Mutating a minibinder against a bacterial CBS domain-containing protein

The target is a bacterial CBS domain-containing protein: MNSDNTLVYNYMRLSPVFIYEDDTLFNAVKAMEKFSIDSISIIKKDFSIIGNIDQTRINKILKTKFQDNIDLVKDAKIKDTITKSNFPVVLYPKMKISSAYSAMKCLKIKCLPVVSAPWEKKIVGFLWLDDISPIVEKRYLKIPV

The starting minibinder is: MEEEIEKLSKEGKFDEALQVLLKEIKKLQKEIKNGSGEYSPEEARKLIRALKARSLNIYEYKNQ

The two are predicted to dock like this:
């Protein structure tokens, strides 16, 4: 096929990268260490994407609450840290990788969930920034030194 | 506001969904400038980035 492979579908992975909202902040840190990421997708039990949580936010919570009560930090649920400003960010398979790259760089997120269309919440895959960066930067952007 | 954007998108009303997103982005930008609103400036800027990402998704989906 004479295509330029510019779509999210061509680079997305099936291997799951998420954490459930009723899991703990402690387990979110463990998951981020496991995947070598500083932001991870939060989902509901029905696999609906809620948003993401990042290491910076968790570190602030742990630092402020850890000094007062370590047991509360270990029991702190991810869902209880979600604010009204939370708005889920998703990709979809026919999205151009240049657009996905721009969104991921703007949000400073290394891995985003892929859903079948912008209004869908059920995850069909995951896109890693590292899988598209060499292609987008070579093809569409000047590469900084 | 997320439910409204989702409903409009499901109904294929992508221009209306984009208008809702733009209106909210403009509102948040004004609130940051005026030092007002329910969010800290940091929270508002993060939300603006997420709304812009959704706008890009819908715009490209509409035009595919």
């Amino acid at each position: 096929m004479n295509s330029d492979n510019t779509l999210v579908y061509n680079y997305m992975r099936l291997s799951p990268v998420f954490i459930y909202e009723d899991d703990t902040l402690f387990n979110a840190v463990k998951a981020m260490e496991k995947f070598s990421i500083d932001s991870i997708s939060i989902i509901k039990k029905d696999f609906s994407i809620i948003g993401n949580i990042d290491q910076t936010r968790i570190n602030k919570i742990l630092k402020t609450k850890f000094q007062d009560n370590i047991d509360l930090v270990k029991d702190a649920k991810i869902k209880d840290t979600i604010t009204k400003s939370n708005f889920p960010v998703v990709l979809y398979p026919k999205m151009k990788i240049s657009s996905a790259y721009s969104a991921m760089k703007c949000l400073k997120i290394k891995c985003l969930p892929v859903v079948s269309a912008p209004w869908e919440k059920k995850i069909v895959g995951f896109l890693w920034l590292d899988d598209i960066s060499p292609i987008v930067e070579k093809r569409y952007l000047k590469i900084p030194v | 506001m997320e439910e409204e954007i989702e409903k409009l998108s499901k109904e294929g009303k992508f221009d209306e969904a984009l208008q809702v997103l733009l209106k909210e982005i403009k509102k948040l930008q004004k609130e940051i400038k005026n030092g007002s609103g329910e969010y800290s400036p940091e929270e508002a800027r993060k939300l603006i980035r997420a709304l812009k990402a959704r706008s890009l998704n819908i715009y490209e989906y509409k035009n595919q």

Every structure and outcome here is a computed prediction, and none is a measurement.

1. What happens when binder leucine 21, in helix 2, is mutated to asparagine? Prediction: The variant ranks far worse than the starting design. Leu21 only grazes target Phe87, yet with Asn21 no reliable complex emerges. A polar amide may disturb the binder's own hydrophobic packing.

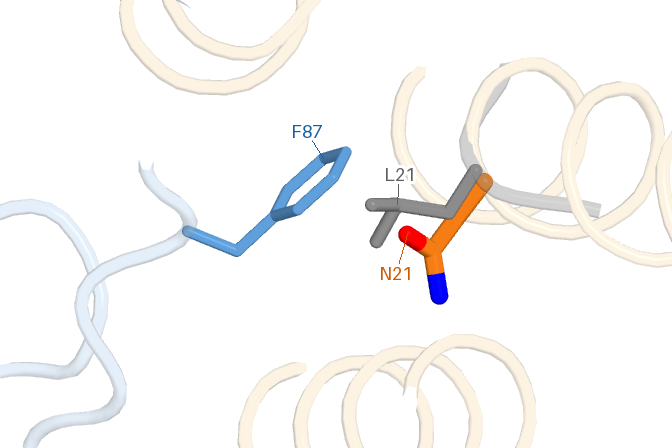
Leucine 21 to asparagine beside target Phe87, with the old side chain gray, the new one orange and target residues blue. Throughout, dashed lines are the polar contacts of just the one model drawn; some don't hold up in repeat predictions, and the text doesn't count them.

2. How does tyrosine 39 to serine, in a binder loop, fare? Prediction: It ranks worse than the starting design. Tyr39 rests against target Lys84 and Ser85, whereas Ser39 makes no lasting contact, probably because it is too short.

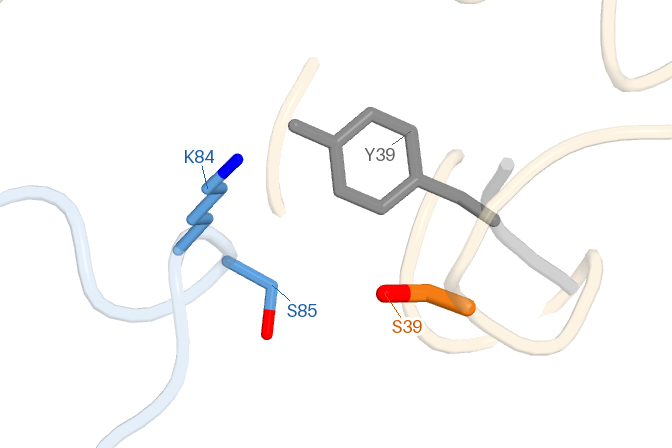
Tyrosine 39 to serine, with target Lys84 and Ser85.

3. What about tyrosine 61 to phenylalanine, in binder helix 3? Prediction: The mutation is predicted to be severely damaging. Tyr61 lies against target Tyr92, Ala117, Pro118 and Trp119, and its backbone hydrogen-bonds to Tyr92. The variant cannot be placed with confidence, which these contacts do not explain, since both ring and backbone remain.

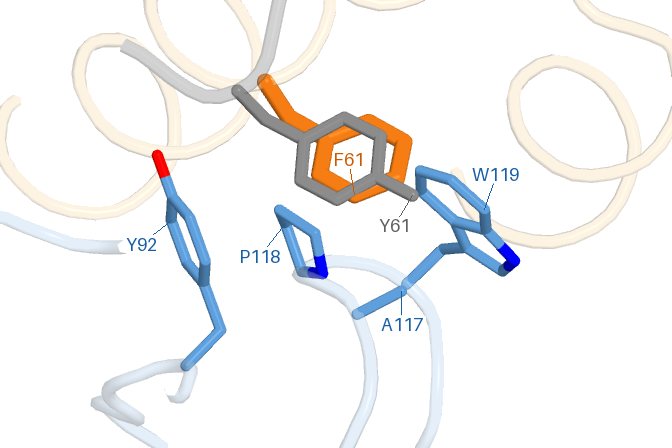
Tyrosine 61 to phenylalanine, with target Tyr92, Ala117, Pro118 and Trp119.

4. And tyrosine 39 to phenylalanine, back in the binder loop? Prediction: The predicted effect is positive, making this the best design so far. Phe39 keeps the contacts with target Lys84 and Ser85. The ring seems sufficient, though the contacts do not show why dropping the hydroxyl helps.

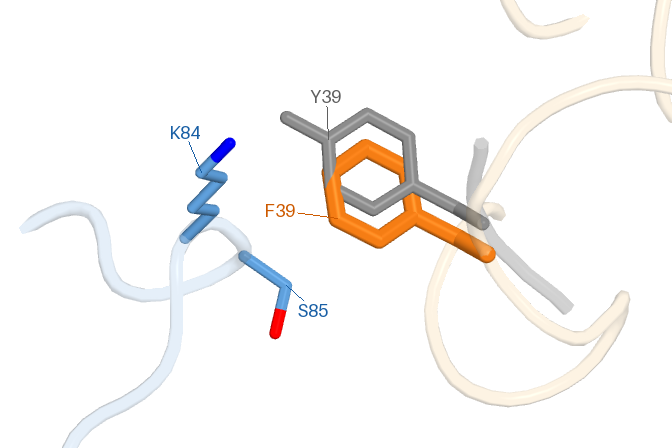
Tyrosine 39 to phenylalanine, with target Lys84 and Ser85.

5. What if the binder combines methionine 1 to glutamate, glutamate 2 to tyrosine and glutamate 60 to tyrosine? Prediction: The variant ranks far worse than the best design so far, with no dependable placement. Previously, N-terminal Met1 and Glu2 touch target Phe87, Glu2 forms a salt bridge with target Lys121, and Glu60 in helix 3 hydrogen-bonds to target Ser99. Disturbing any of these could matter.

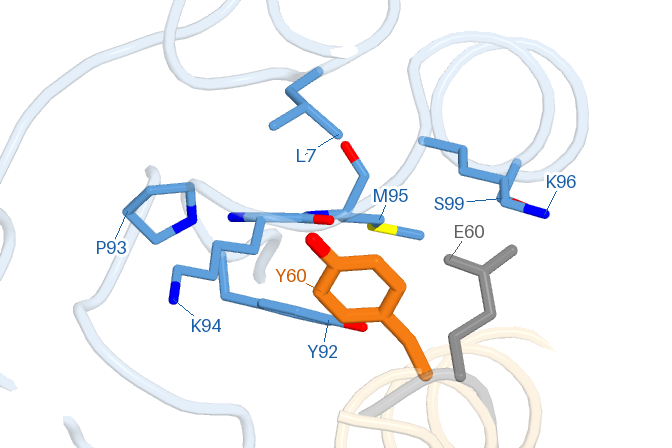
Glutamate 60 to tyrosine, overlaid on the earlier pose near target Tyr92, Met95, Lys96 and Ser99.

6. How does the binder respond to serine 9 to arginine, alanine 50 to arginine and leucine 51 to asparagine? Prediction: Together they are predicted to destabilize the complex greatly, leaving its arrangement uncertain. Ser9 in helix 1 meets target Trp119, while Ala50 and Leu51 in helix 3 meet target Phe87. Bulky charged or polar replacements may suit this packing poorly, but none is tested alone.

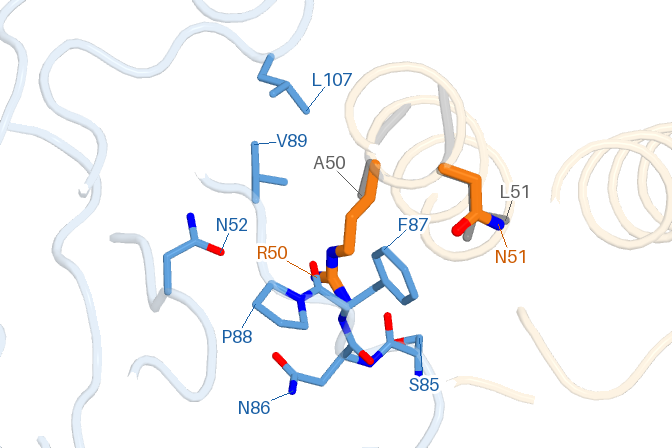
Alanine 50 to arginine and leucine 51 to asparagine, overlaid on the earlier pose around target Phe87.

7. What follows from isoleucine 5 to phenylalanine, serine 9 to phenylalanine and leucine 56 to tyrosine? Prediction: The predicted effect is strongly negative. Binder Ile5, Ser9 and Leu56 contact target Phe87, Trp119 and Ser99, respectively, while the variant finds no convincing fit. Three added rings may crowd the interface.

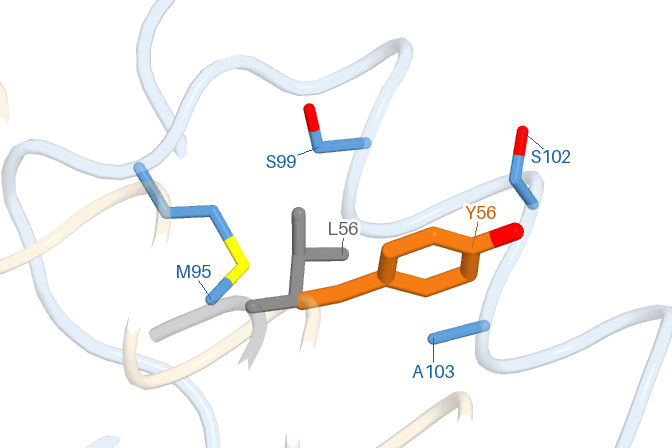
Leucine 56 to tyrosine, with target Met95, Ser99, Ser102 and Ala103.

8. What does arginine 54 to glutamine do in binder helix 3? Prediction: It is predicted to stabilize the complex and is carried forward. Both side chains touch target Phe87, but Gln54 trades a hydrogen bond to the target's Pro88 backbone for bonds to its Val90 backbone and Tyr92. The shorter, neutral amide can both donate and accept hydrogen bonds, which may suit this loop. Elsewhere, binder Glu6 gains contact with target Trp119 and Lys121, while binder Glu2 loses its salt bridge.

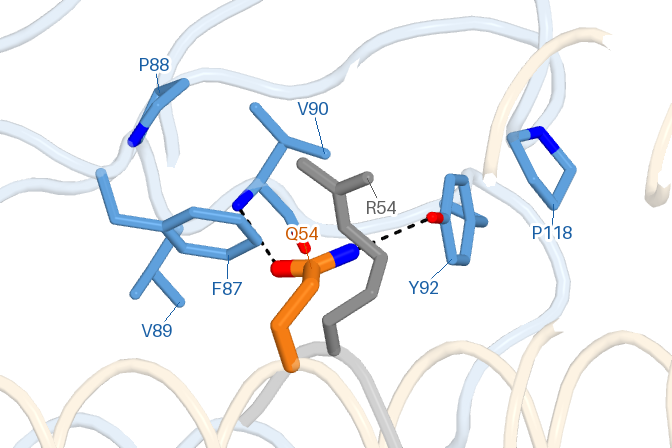
Arginine 54 to glutamine, with target Phe87, Pro88, Val90 and Tyr92.

9. And glutamine 54 to alanine, at the same position? Prediction: The variant ranks far worse. Binder Ala54 still touches target Phe87 but cannot make the amide's hydrogen bonds, and the contacts of binder Glu2 and Glu6 revert. This suggests that glutamine contributes more than the mere removal of arginine.

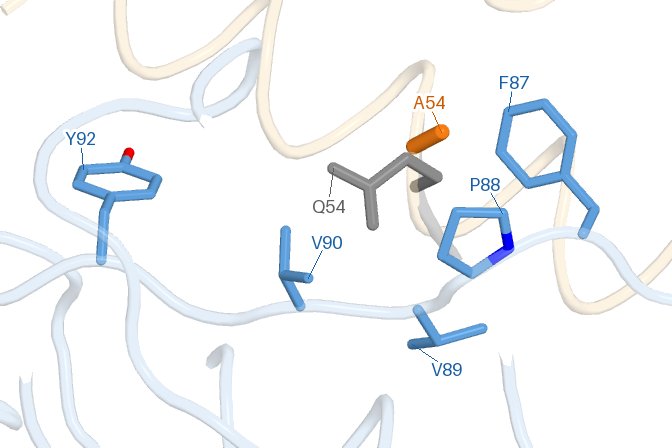
Glutamine 54 to alanine, with target Phe87, Val90 and Tyr92.

10. How does asparagine 57 to methionine, in binder helix 3, compare? Prediction: The predicted effect is negative. Met57 stays against target Tyr92 and Met95 but gives up a hydrogen bond to the target's Val90 backbone. Binder Ile58 and Glu60 also lose contacts with target Pro118 and Lys96, so the longer side chain may displace its neighbors.

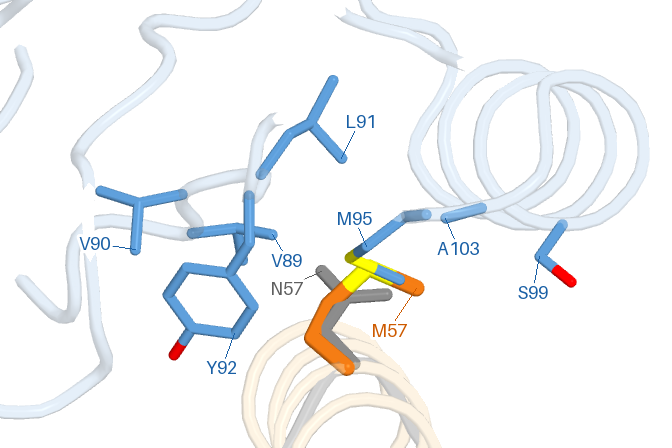
Asparagine 57 to methionine, with target Val90, Tyr92 and Met95.

11. What comes of leucine 21 to lysine, arginine 49 to tryptophan and glutamine 64 to alanine? Prediction: The set is predicted to be highly damaging, and no trustworthy complex results. Beforehand, binder Leu21, Arg49 in helix 3 and C-terminal Gln64 touch target Phe87, Cys106 and Lys94, respectively. A charge at position 21 is one suspect, given variant 1, but its effect is not isolated.

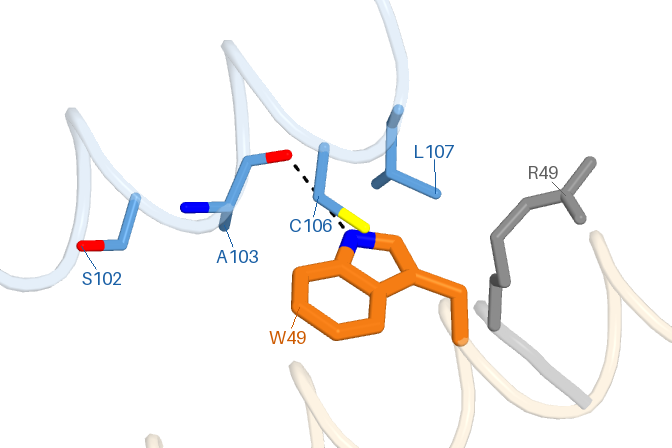
Arginine 49 to tryptophan, with target Ser102, Ala103, Cys106 and Leu107.

12. What about phenylalanine 14 to histidine, phenylalanine 39 to leucine and leucine 51 to glutamine? Prediction: This variant ranks far worse, and its position on the target is unresolved. The replaced binder residues lie against target Trp119, Ser85 and Phe87, respectively. Losing hydrophobic surface in several places at once is a plausible cause.

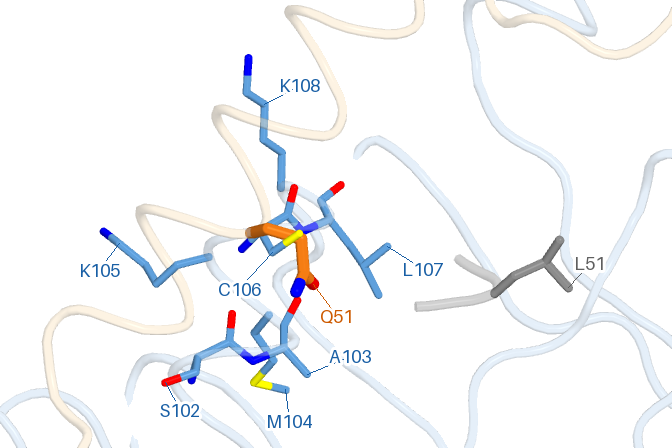
Leucine 51 to glutamine, overlaid on the earlier pose, with target Ser102 through Lys108.

13. What is the effect of phenylalanine 14 to leucine, in binder helix 2? Prediction: It is predicted to be tolerated, ranking about the same, and is not kept. Leu14 touches target Pro118 instead of Trp119, while binder Ser9 picks up Trp119. One nonpolar contact apparently substitutes for another.

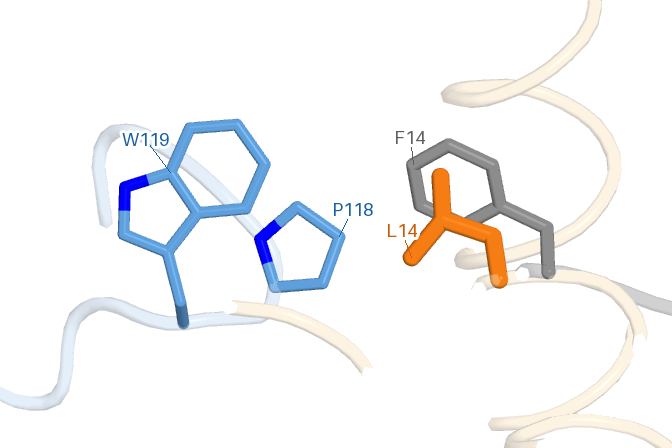
Phenylalanine 14 to leucine, with target Pro118 and Trp119.

14. How do leucine 21 to phenylalanine, glutamine 54 to lysine and glutamate 60 to glutamine fare together? Prediction: They are predicted to destabilize the complex sharply, leaving no credible binding mode. Before the change, binder Leu21 touches target Phe87, and binder Glu60 hydrogen-bonds to target Ser99 and the Lys96 backbone. Lysine may fail to reproduce Gln54's bonds to target Val90 and Tyr92, although any of the three could be responsible.

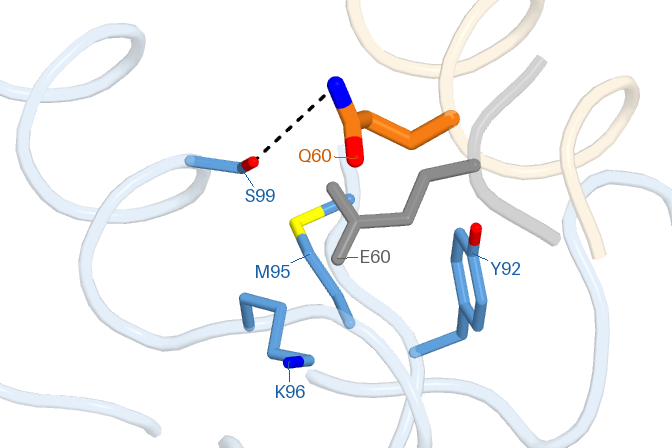
Glutamate 60 to glutamine, with target Tyr92, Met95, Lys96 and Ser99.

15. What follows from glutamate 6 to aspartate, asparagine 57 to valine and glutamate 60 to aspartate? Prediction: The combination is predicted to be advantageous and becomes the best design so far. Binder Asp6, in helix 1, keeps the contact with target Trp119 and the salt bridge to Lys121. Binder Val57 replaces the hydrogen bond to target Val90 with packing, still touching Tyr92 and Met95. Binder Asp60 hydrogen-bonds to target Tyr92 and Ser99 but not Lys96, and binder Gln54 loses its bond to Tyr92. Compact side chains may seat helix 3 more snugly, but no single mutation can take the credit.

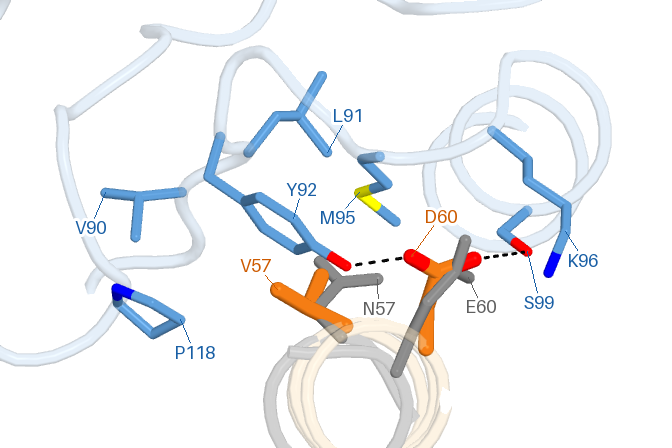
Asparagine 57 to valine and glutamate 60 to aspartate, with target Val90, Tyr92, Met95 and Ser99.

16. What does tyrosine 61 to leucine do in binder helix 3? Prediction: The predicted effect is about neutral, and Tyr61 stays. Leu61 retains the backbone hydrogen bond to target Tyr92 and packing against Tyr92 and Pro118, but loses Trp119. Binder Gln54 loses its bond to target Val90 as binder Asp60 gains one to target Lys96. A ring seems dispensable in this design, leaving variant 3 unexplained.

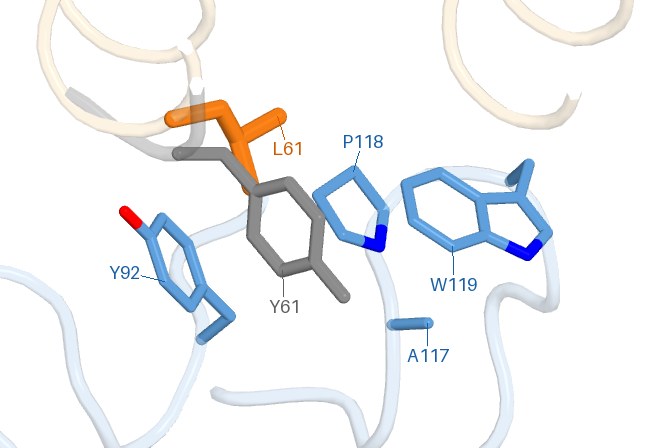
Tyrosine 61 to leucine, with target Tyr92, Ala117, Pro118 and Trp119.

17. And leucine 51 to phenylalanine, in the same helix? Prediction: The variant ranks about level, so Leu51 remains. Either residue sits against target Phe87. With Phe51, however, binder Met1 and Ile5 no longer reach it, so the larger ring may simply redistribute the packing.

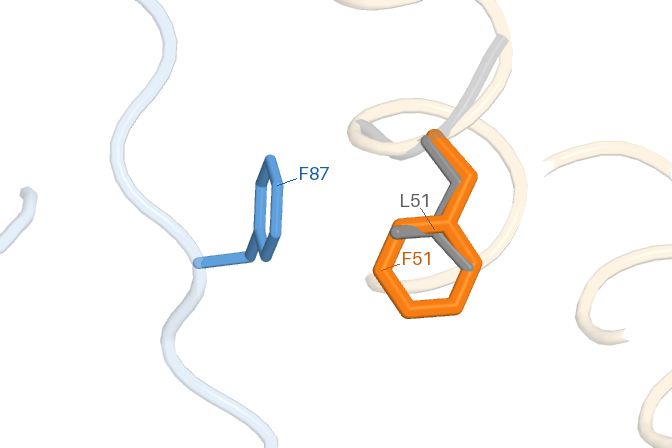
Leucine 51 to phenylalanine, with target Phe87.

18. How does isoleucine 5 to valine, in binder helix 1, turn out? Prediction: It is predicted to be very damaging. Ile5 leans on target Phe87, and the variant has no reliable placement. Valine may leave a packing gap, but variant 17 loses that contact harmlessly, so the contact alone is no explanation.

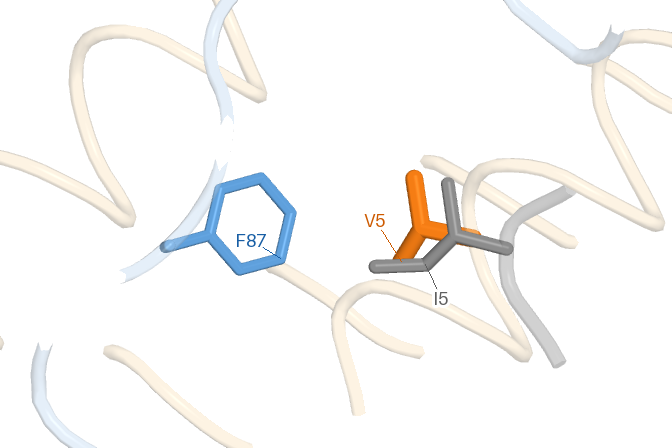
Isoleucine 5 to valine, overlaid on the earlier pose beside target Phe87.

19. What about glutamate 38 to aspartate, in a binder loop? Prediction: The variant ranks far worse and yields no well-defined complex. Glu38 only brushes target Lys84, and aspartate keeps the charge, so the contacts do not account for this result.

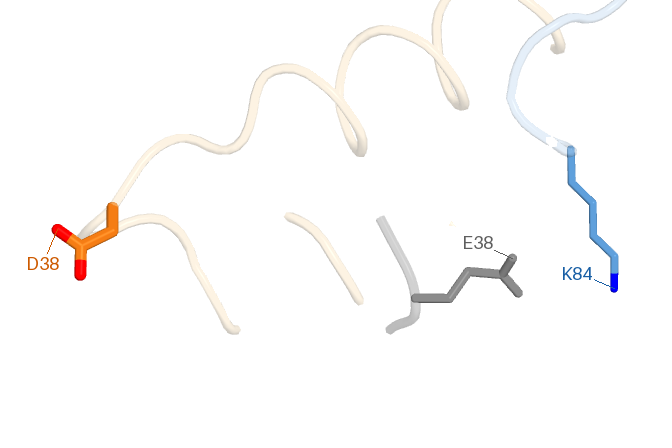
Glutamate 38 to aspartate, overlaid on the earlier pose beside target Lys84.

The best design overall is variant 15, which carries Asp6, Phe39, Gln54, Val57 and Asp60. It ranks far better than the start and has a confidently predicted interface.

Its sequence is: MEEEIDKLSKEGKFDEALQVLLKEIKKLQKEIKNGSGEFSPEEARKLIRALKAQSLVIYDYKNQ

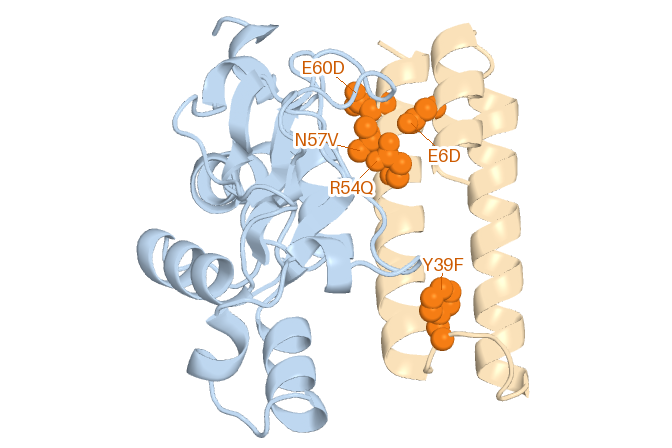
The final complex, with the target pale blue, the binder pale orange and side chains that differ from the start as orange spheres.

What, then, does this target want from a binder? The predictions favor hydrophobic packing around target Phe87, supplied by binder Met1, Ile5, Leu47, Ala50 and Leu51, and cover for target Trp119 from helix 1, Phe14 and Tyr61. They favor phenylalanine at binder position 39, against target Lys84 and Ser85, and glutamine at 54, within hydrogen-bonding reach of the target's Val90 backbone. As a group, they favor a short acid at 6 facing target Lys121, a compact nonpolar residue at 57 against target Tyr92 and Met95, and a short acid at 60 bonding to target Tyr92 and Ser99.

Leucine at binder position 14 or 61 and phenylalanine at 51 are predicted to be tolerated. The predictions disfavor asparagine at 21, serine at 39, alanine at 54 and methionine at 57, as well as the tested combinations that add bulk or polarity around target Phe87. Even conservative mutations call for caution, since valine at 5, aspartate at 38 and phenylalanine at 61 each rank far worse.